Engineer: The target is a saposin-like type B domain-containing protein from Hexamita inflata: MFQLIYVMLSNEIFKIDLKCDVCVIVIDSVYAYVEDQDNEQAVTEYLGKVCEYIPQDLFNWCEQMIQTYYQVLIQEIVEGHPPYEICQSLTLC

The starting binder is an antibody Fv: VH: QVQLQQSGAELVKPGASVKLSCKASGYLATKSAIHWVKQRPGQGLEWIGEIDLRDGETNYNQIFEGKATLTVDKSSTTAYLQLSSLTSEDSAVYYCARNLTYISPRLYWGQGTSVTVSS VL: DIVMTQSPSSLTVTAGEKVTMTCKSSQSVYAYSPSLNPLTWYQQIPGQPPKLLIYWAFIRASGVPDRFTGSGSGTDFTLTISSVQAEDLAVYYCQNKYNGIVTFGVGTKLELK

Co-folded model of the target and the binder:
């Protein structure tokens, strides 16, 4: 579903970067979990499982991104940086 | 468990002012904004505005400009909603809600403060 | 100036039934792409504050049962409860944000027979 919508829309006026979108959504989902738990240690806990909650078409990229940037993601999220800025610093946006 | 602590119920007279408080705590409190939402009995949710806990920057629903004033005490991470010139139409539950200052607000709500305006 | 229109205003159903409610925005609101809609759903049980249910139109918040499904894009969004339970008796609100202004729908009230 999302992959088809992404491809069709990316050929129009609104160019979509799958890597950027997944990065933002994944990091934002980690923040949602951390906000609910109100606990810094929840960052590492949820990073280990966040991709299970992302649509299956995006799962492989989600896992690859987490594995590639694991330490940087922990540091940036613990410091409370905005998801889009984190993804820009990783050149995913 | 409880990450926003709102002040207790208020019974006030028409024409008076009231100041409600919302204390934020937790890991990311200083990266958050506090939103205020009005709900009259049996009615829906009405957004009043938001205030950034870090720098005190505000955004208001135009309807509440002149009625509501949002302030913050940065040292205690406490946000305040002041309502002026109270009328019976101001009787409602007032919620504070927290979100990180990002592109999409996901609101995590306090317990609400009941304000009753009666003569 | 976004208007959020929810329908129906109320639903009365039997436990176990599938329910669908809609939220329509007066214009499309996107974050970085047309597939990223910052539409949020809340559940408000009588006498309680609203609780986060769905964000980014389709992502369930922590602890939300998988019988709740958010879908839609652009201006038309749907919340579906696949098999209504007694604890789902609540008012459901959608929310959007545009140019710094947060807007709620008027709510859909779910009642059980």
């Amino acid at each position: 579903m999302f992959q088809l919508i992404y491809v069709m829309l990316s050929n129009e006026i609104f160019k979509i970067d799958l890597k950027c979108d997944v990065c933002v959504i994944v990091i934002d989902s980690v923040y949602a979990y951390v906000e609910d738990q109100d606990n810094e240690q929840a960052v590492t806990e949820y990073l280990g499982k966040v991709c299970e909650y992302i649509p299956q078409d995006l799962f492989n990229w989600c896992e690859q991104m987490i594995q590639t940037y694991y330490q940087v993601l922990i540091q940036e999220i613990v410091e409370g940086h905005p998801p889009y800025e984190i993804c820009q610093s990783l050149t995913l946006c | 468990q409880v990450q926003l602590q709102q002040s207790g119920a208020e019974l006030v007279k028409p024409g008076a002012s009231v100041k409600l408080s919302c204390k934020a705590s937790g890991y990311l409190a200083t990266k958050s904004a506090i939103h205020w939402v009005k709900q009259r009995p049996g009615q829906g949710l009405e957004w009043i505005g938001e205030i950034d806990l870090r720098d005190g920057e505000t955004n208001y629903n135009q309807i509440f400009e002149g009625k509501a004033t949002l302030t913050v005490d940065k040292s205690s991470t406490t946000a305040y909603l002041q309502l002026s010139s109270l009328t019976s139409e101001d009787s409602a539950v007032y919620y504070c809600a927290r979100n990180l200052t990002y592109i999409s607000p996901r609101l995590y709500w306090g317990q609400g403060t009941s304000v009753t305006v009666s003569s | 100036d976004i208007v959020m229109t929810q329908s129906p205003s109320s639903l009365t159903v039997t436990a176990g039934e599938k329910v669908t409610m809609t939220c329509k925005s007066s214009q499309s609101v996107y974050a970085y792409s047309p597939s990223l809609n910052p539409l949020t759903w809340y559940q408000q049980i009588p006498g309680q504050p609203p609780k986060l249910l769905i964000y980014w139109a389709f992502i369930r918040a922590s602890g939300v049962p998988d019988r709740f499904t958010g879908s839609g894009s652009g201006t038309d969004f749907t919340l579906t409860i696949s098999s209504v339970q007694a604890e789902d008796l609540a008012v459901y609100y959608c929310q959007n944000k545009y140019n710094g202004i947060v807007t709620f729908g008027v709510g859909t009230k779910l009642e059980l027979k």

Where does it sit?

Analyst: On a mostly helical surface, where acidic Asp21, Asp28 and Glu35 lie among Ile25, Tyr31, Val34 and other packing partners. Binder residues carry VH or VL, all others are the target's, and numbering is sequential along each chain. Every structure and binding effect here is computed, not measured.

Engineer: The first step is VH Y108L. The tyrosine hydrogen-bonds to Glu35 and the Ala32 backbone, and rests against Glu35. Before I order it, does it hurt binding?

Analyst: Yes, predicted binding suffers, so the starting design remains the parent, the best so far. No reliable pose emerges. Leucine's side chain cannot make either hydrogen bond, which probably explains the loss.

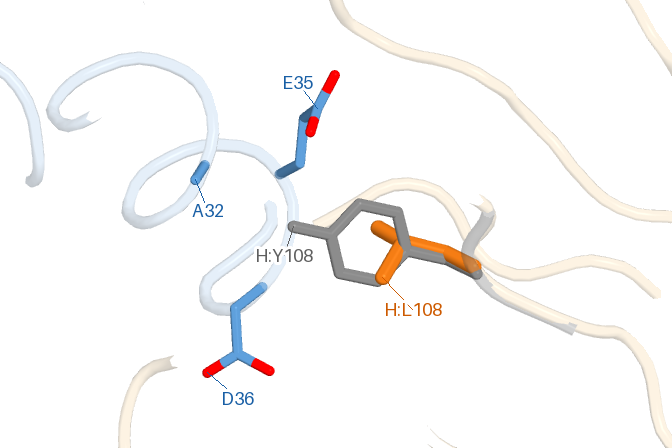
VH Y108L overlaid on the parent's pose, with the old side chain gray, the new one orange, and target Ala32, Glu35 and Asp36 blue. Throughout, dashed lines are the polar contacts of just the one model drawn; only those that persist from model to model count as bonds in the text.

Engineer: VH Gly26 grazes Asp38, and VL Leu36 lies against Asp21 and Ile25. Does VH G26T with VL L36F strengthen binding?

Analyst: No, modelled binding gets far weaker, and the placement is uncertain. Threonine may restrict the loop, or phenylalanine may crowd the helix, but this step cannot separate the two.

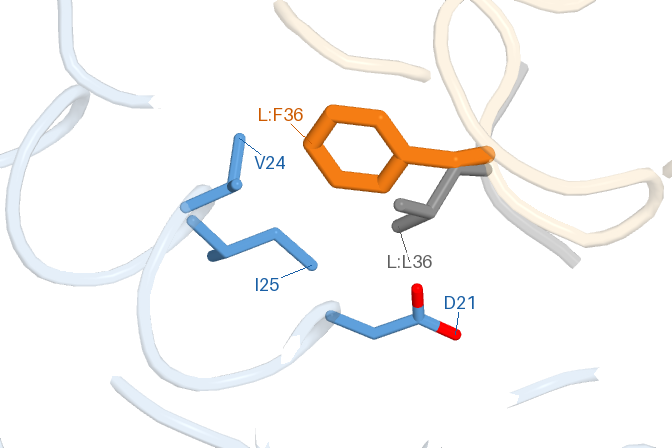
VL L36F overlaid on the parent's pose, beside Asp21, Val24 and Ile25.

Engineer: VH Leu28 packs against Tyr31. Does VH L28I favour or disfavour binding?

Analyst: It disfavours binding in the prediction, which offers no dependable pose. Both residues are hydrophobic, so shape may matter: isoleucine branches closer to the backbone.

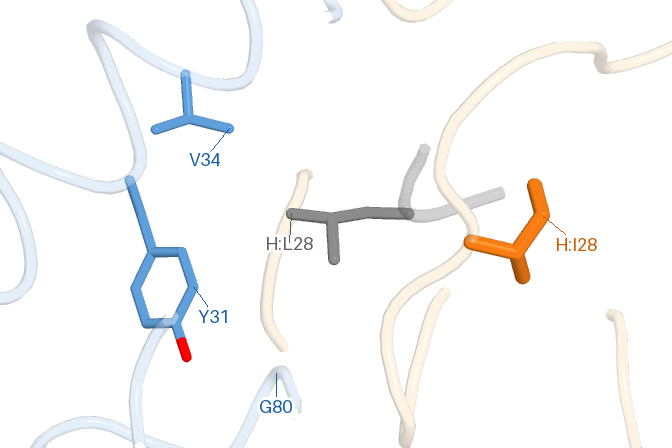
VH L28I overlaid on the parent's pose, near Tyr31, Val34 and Gly80.

Engineer: In CDR-H1, VH Tyr27 touches Val34, Glu40 and Val78. Its hydroxyl bonds to the Val78 backbone, and its own backbone to Asp38. Does VH Y27W hurt binding?

Analyst: No, it is predicted to help, and this becomes the parent. Tryptophan keeps that packing and the Asp38 bond, reaches Val43, and hydrogen-bonds to Glu40 instead of Val78. The larger ring probably fills this mostly hydrophobic patch better. Meanwhile, VH Tyr102 loses its contacts with Tyr31, Gly80 and His81.

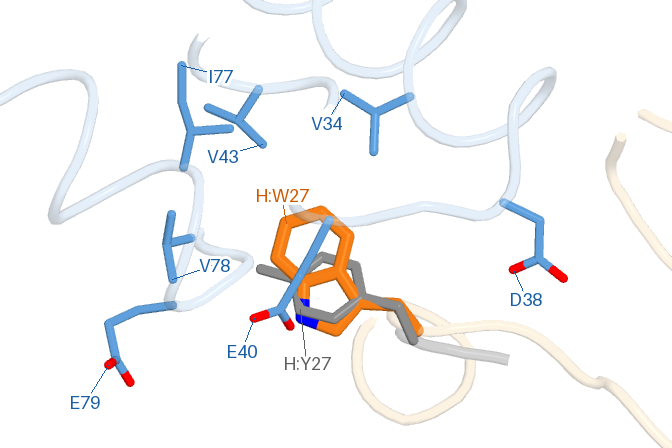
VH Y27W among Val34, Asp38, Glu40, Val43 and Val78.

Engineer: In this parent, VL Phe58 of CDR-L2 contacts Leu9, Phe14 and Pro55. Does VL F58N strengthen binding?

Analyst: No, computed binding gets much weaker, with no trustworthy pose. A small polar amide is probably a poor substitute for a ring among three nonpolar partners.

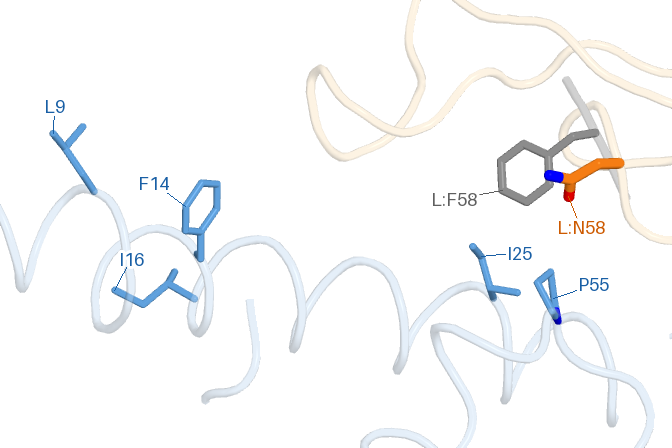
VL F58N with Leu9, Phe14 and Pro55.

Engineer: VL Tyr32 in CDR-L1 leans on Tyr84. Comment on whether VL Y32M favours or disfavours binding.

Analyst: It disfavours predicted binding, although methionine still touches Tyr84. VH Gln1 and VH Lys31 gain hydrogen bonds to the backbones of Gln37 and Glu79, while VH Leu100 leaves Glu35 and VL Ser35 leaves Ile16. An aromatic partner may suit Tyr84 better, but these mixed shifts don't settle the cause.

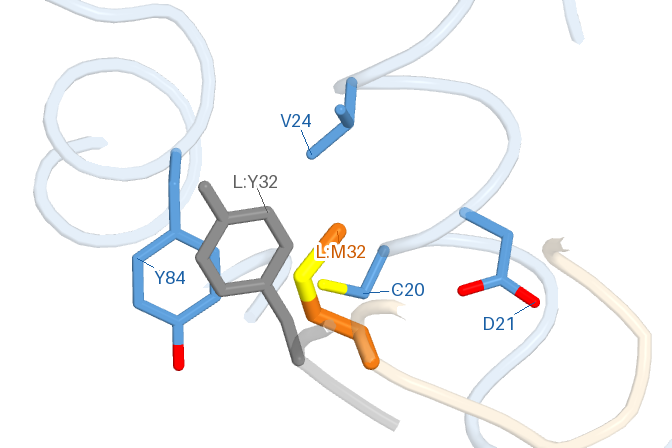
VL Y32M near Asp21, Val24 and Tyr84.

Engineer: VH Thr101 in CDR-H3 sits against Pro82. Before VH T101G goes on the order sheet, does it hurt binding?

Analyst: Yes, modelled binding suffers badly, and the complex has no clear arrangement. Glycine removes the side chain that meets Pro82 and may also loosen the loop.

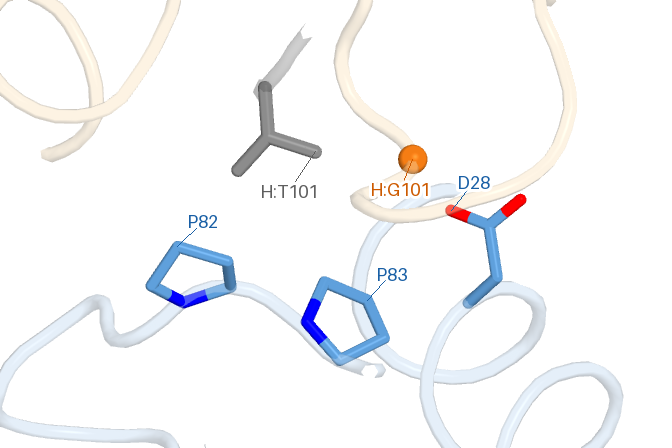
VH T101G overlaid on the parent's pose, with Asp28, Pro82 and Pro83.

Engineer: VL Ile59 in CDR-L2 touches Ile25. Does VL I59K strengthen binding?

Analyst: No, binding is expected to be far weaker, and the new contacts are uncertain. Although the site is acidic, this position faces a hydrophobic residue, where burying a charge is probably costly.

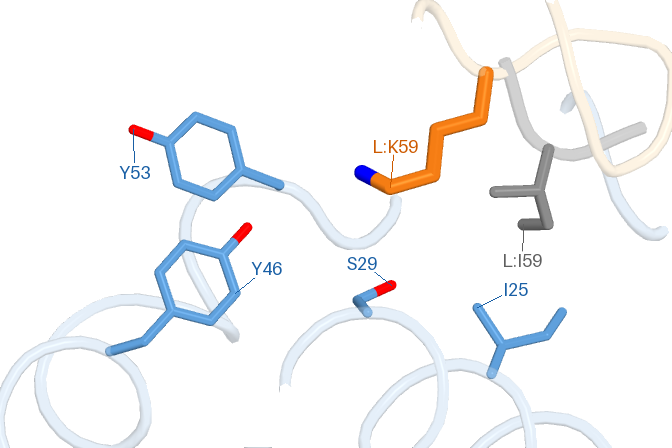
VL I59K near Ile25, Ser29, Tyr46 and Tyr53.

Engineer: VH Leu28 contacts Tyr31, and VH Arg98 forms a salt bridge with Glu35. Does VH L28M with VH R98K favour or disfavour binding?

Analyst: The pair strongly disfavours predicted binding and yields no reliable pose. Methionine may fit Tyr31 less well, or lysine may miss arginine's bonding geometry. Neither change is isolated.

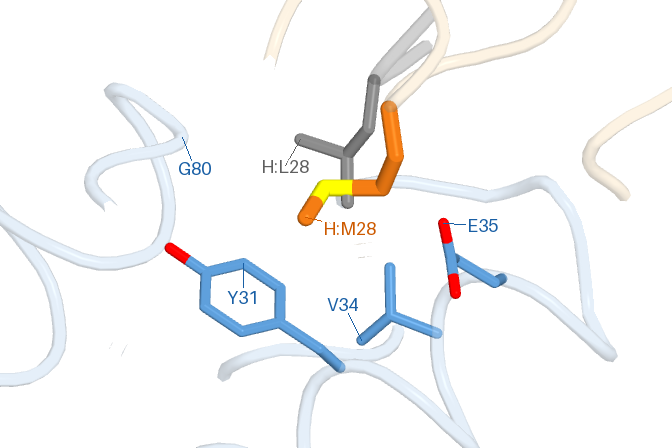
VH L28M overlaid on the parent's pose, beside Tyr31, Val34 and Glu35.

Engineer: VH Trp27 covers Val34, Val43 and Val78 and bonds to Asp38 and Glu40. VL Trp56 touches Ile25 and hydrogen-bonds to Asp28. Does VH W27R with VL W56L hurt binding?

Analyst: Yes, computed binding suffers greatly, leaving the placement unresolved. Arginine brings charge to the valines, and leucine cannot bond to Asp28. Either or both could be responsible.

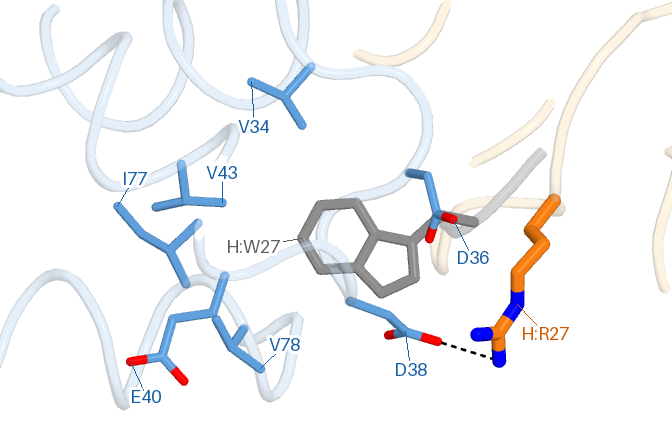
VH W27R among Val34, Glu40, Val43 and Val78.

Engineer: Take that same VH tryptophan on its valine patch. Does VH W27N alone strengthen binding?

Analyst: No, predicted binding gets far weaker, without a convincing pose. Asparagine can hydrogen-bond but is probably too small and polar to cover the valines. That fits tryptophan doing better than tyrosine here.

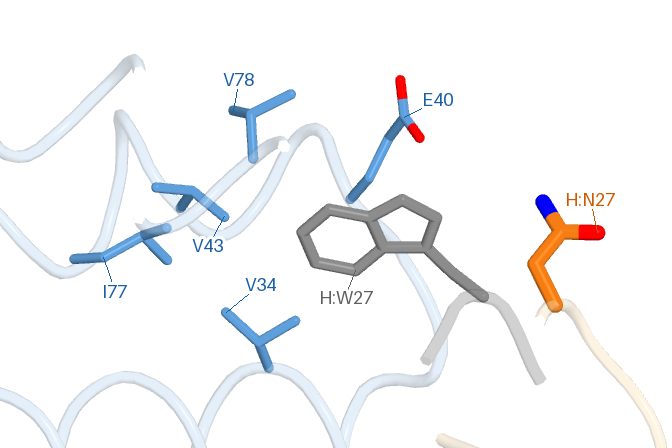
VH W27N overlaid on the parent's pose, with Val34, Glu40, Val43 and Val78.

Engineer: VH Tyr102 has no lasting target contact in the parent. Does VH Y102G favour or disfavour binding?

Analyst: It favours binding in the model and is carried forward. Glycine makes no steady contact either, but neighbouring VH Ile103 now reaches Pro82. Removing an idle ring, or adding backbone freedom, may let CDR-H3 settle against the target.

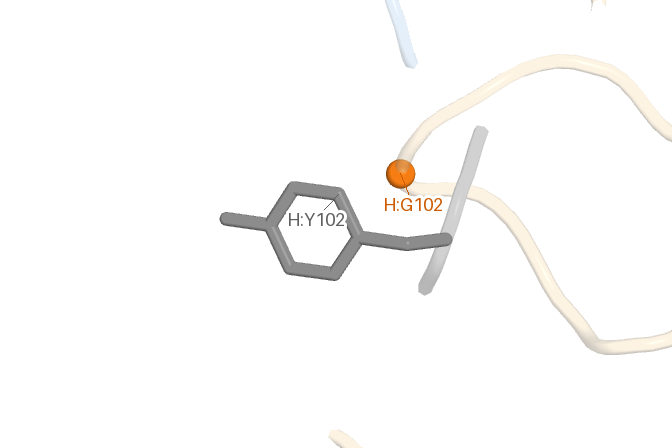
VH Y102G, with no target residue close enough to draw.

Engineer: Now VH Thr101 only brushes Pro82, while VH Ile103 rests on Pro82 and Pro83. Does VH T101V with VH I103T hurt binding?

Analyst: No, the pair helps predicted binding and gives the new parent. VH Val101 still just brushes Pro82, while VH Thr103 meets Asp28, Tyr31 and Pro83. Hydrogen bonds appear from the VH Ser104 backbone to Asp28 and from VH Tyr108 to Glu35. VH Trp27 also touches Asn39, though VL Ser35 loses its bond to the Asp17 backbone. The smaller, polar threonine may suit the surface around Asp28, but neither change can take sole credit.

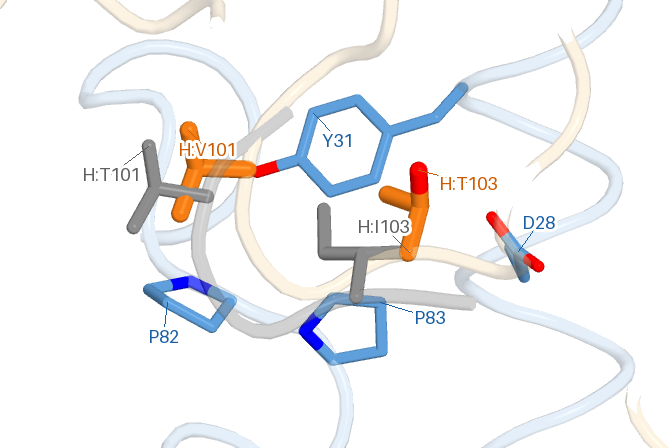
VH T101V and VH I103T with Asp28, Tyr31, Pro82 and Pro83.

Engineer: VH Ser104 bonds to Asp28 through both backbone and side chain. Does VH S104L strengthen binding?

Analyst: No, modelled binding gets weaker. Leucine holds no stable contact, VH Tyr108 loses its Glu35 bond, and VL Leu36 leaves Val24. New packing of VH Val2 on Glu35 and VL Tyr55 on Ser29 apparently cannot compensate. Asp28 likely prefers a small hydrogen-bond donor here.

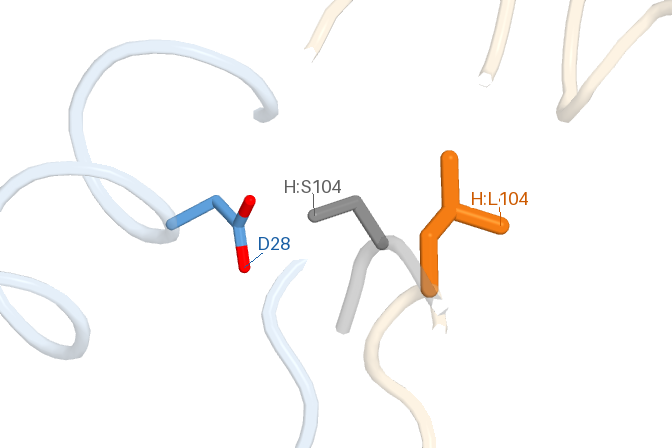
VH S104L beside Asp28.

Engineer: VH Tyr108 lies against Glu35 and bonds to it and the Ala32 backbone. Does VH Y108R favour or disfavour binding?

Analyst: It is predicted to do neither, so the parent stays. Arginine keeps the Ala32 bond and forms salt bridges with Glu35 and Asp36, perhaps offset by lost ring packing and the cost of shedding water. Given leucine's result, this position seems to need a long side chain that donates hydrogen bonds.

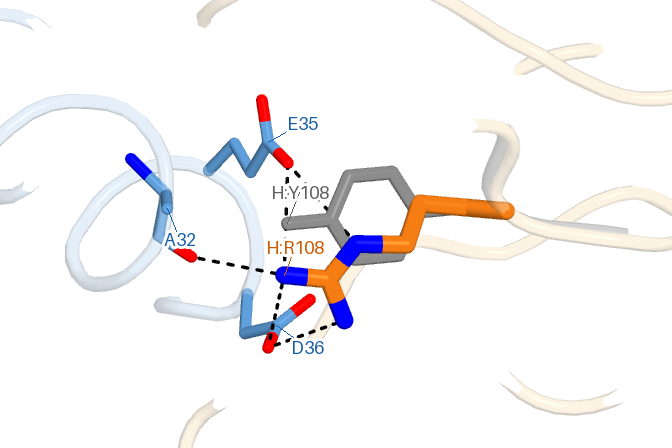
VH Y108R with Ala32, Glu35 and Asp36.

Engineer: Which design is best overall?

Analyst: The one carrying Y27W, T101V, Y102G and I103T, all in VH. Its predicted binding is far better than the starting design's, with moderate confidence in the interface. Its sequence is: VH: QVQLQQSGAELVKPGASVKLSCKASGWLATKSAIHWVKQRPGQGLEWIGEIDLRDGETNYNQIFEGKATLTVDKSSTTAYLQLSSLTSEDSAVYYCARNLVGTSPRLYWGQGTSVTVSS VL: DIVMTQSPSSLTVTAGEKVTMTCKSSQSVYAYSPSLNPLTWYQQIPGQPPKLLIYWAFIRASGVPDRFTGSGSGTDFTLTISSVQAEDLAVYYCQNKYNGIVTFGVGTKLELK

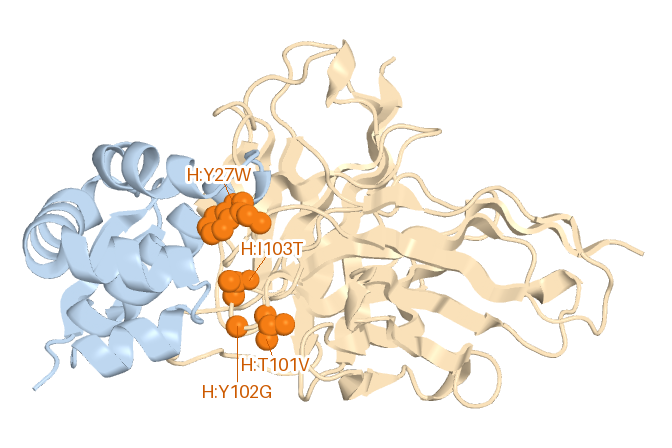
The whole final complex, with the target pale blue, the binder pale orange, and side chains that differ from the start as orange spheres.

Engineer: What does this target want from a binder?

Analyst: The predictions favour a large aromatic at VH 27, over Val34, Val43 and Val78, and leucine at VH 28 against Tyr31. They also favour keeping VL Tyr32 on Tyr84, VL Phe58 on Pro55, and VL Ile59 on Ile25.

The acidic residues suit well-placed hydrogen-bond donors: VH Ser104 at Asp28, and tyrosine or arginine at VH 108 for Glu35. VH Arg106 bridges both acids, while VL Ser33 and VL Ser35 bond to Asp21, though those three are never varied. VL Leu36, VL Trp56 and VH Arg98 look worth keeping, on the weaker evidence of paired changes. In CDR-H3, the predictions prefer glycine at VH 102, with VH Val101 and VH Thr103 together.

They argue against putting charged or small polar side chains on the hydrophobic patches, replacing donors with leucine, and placing glycine at VH 101.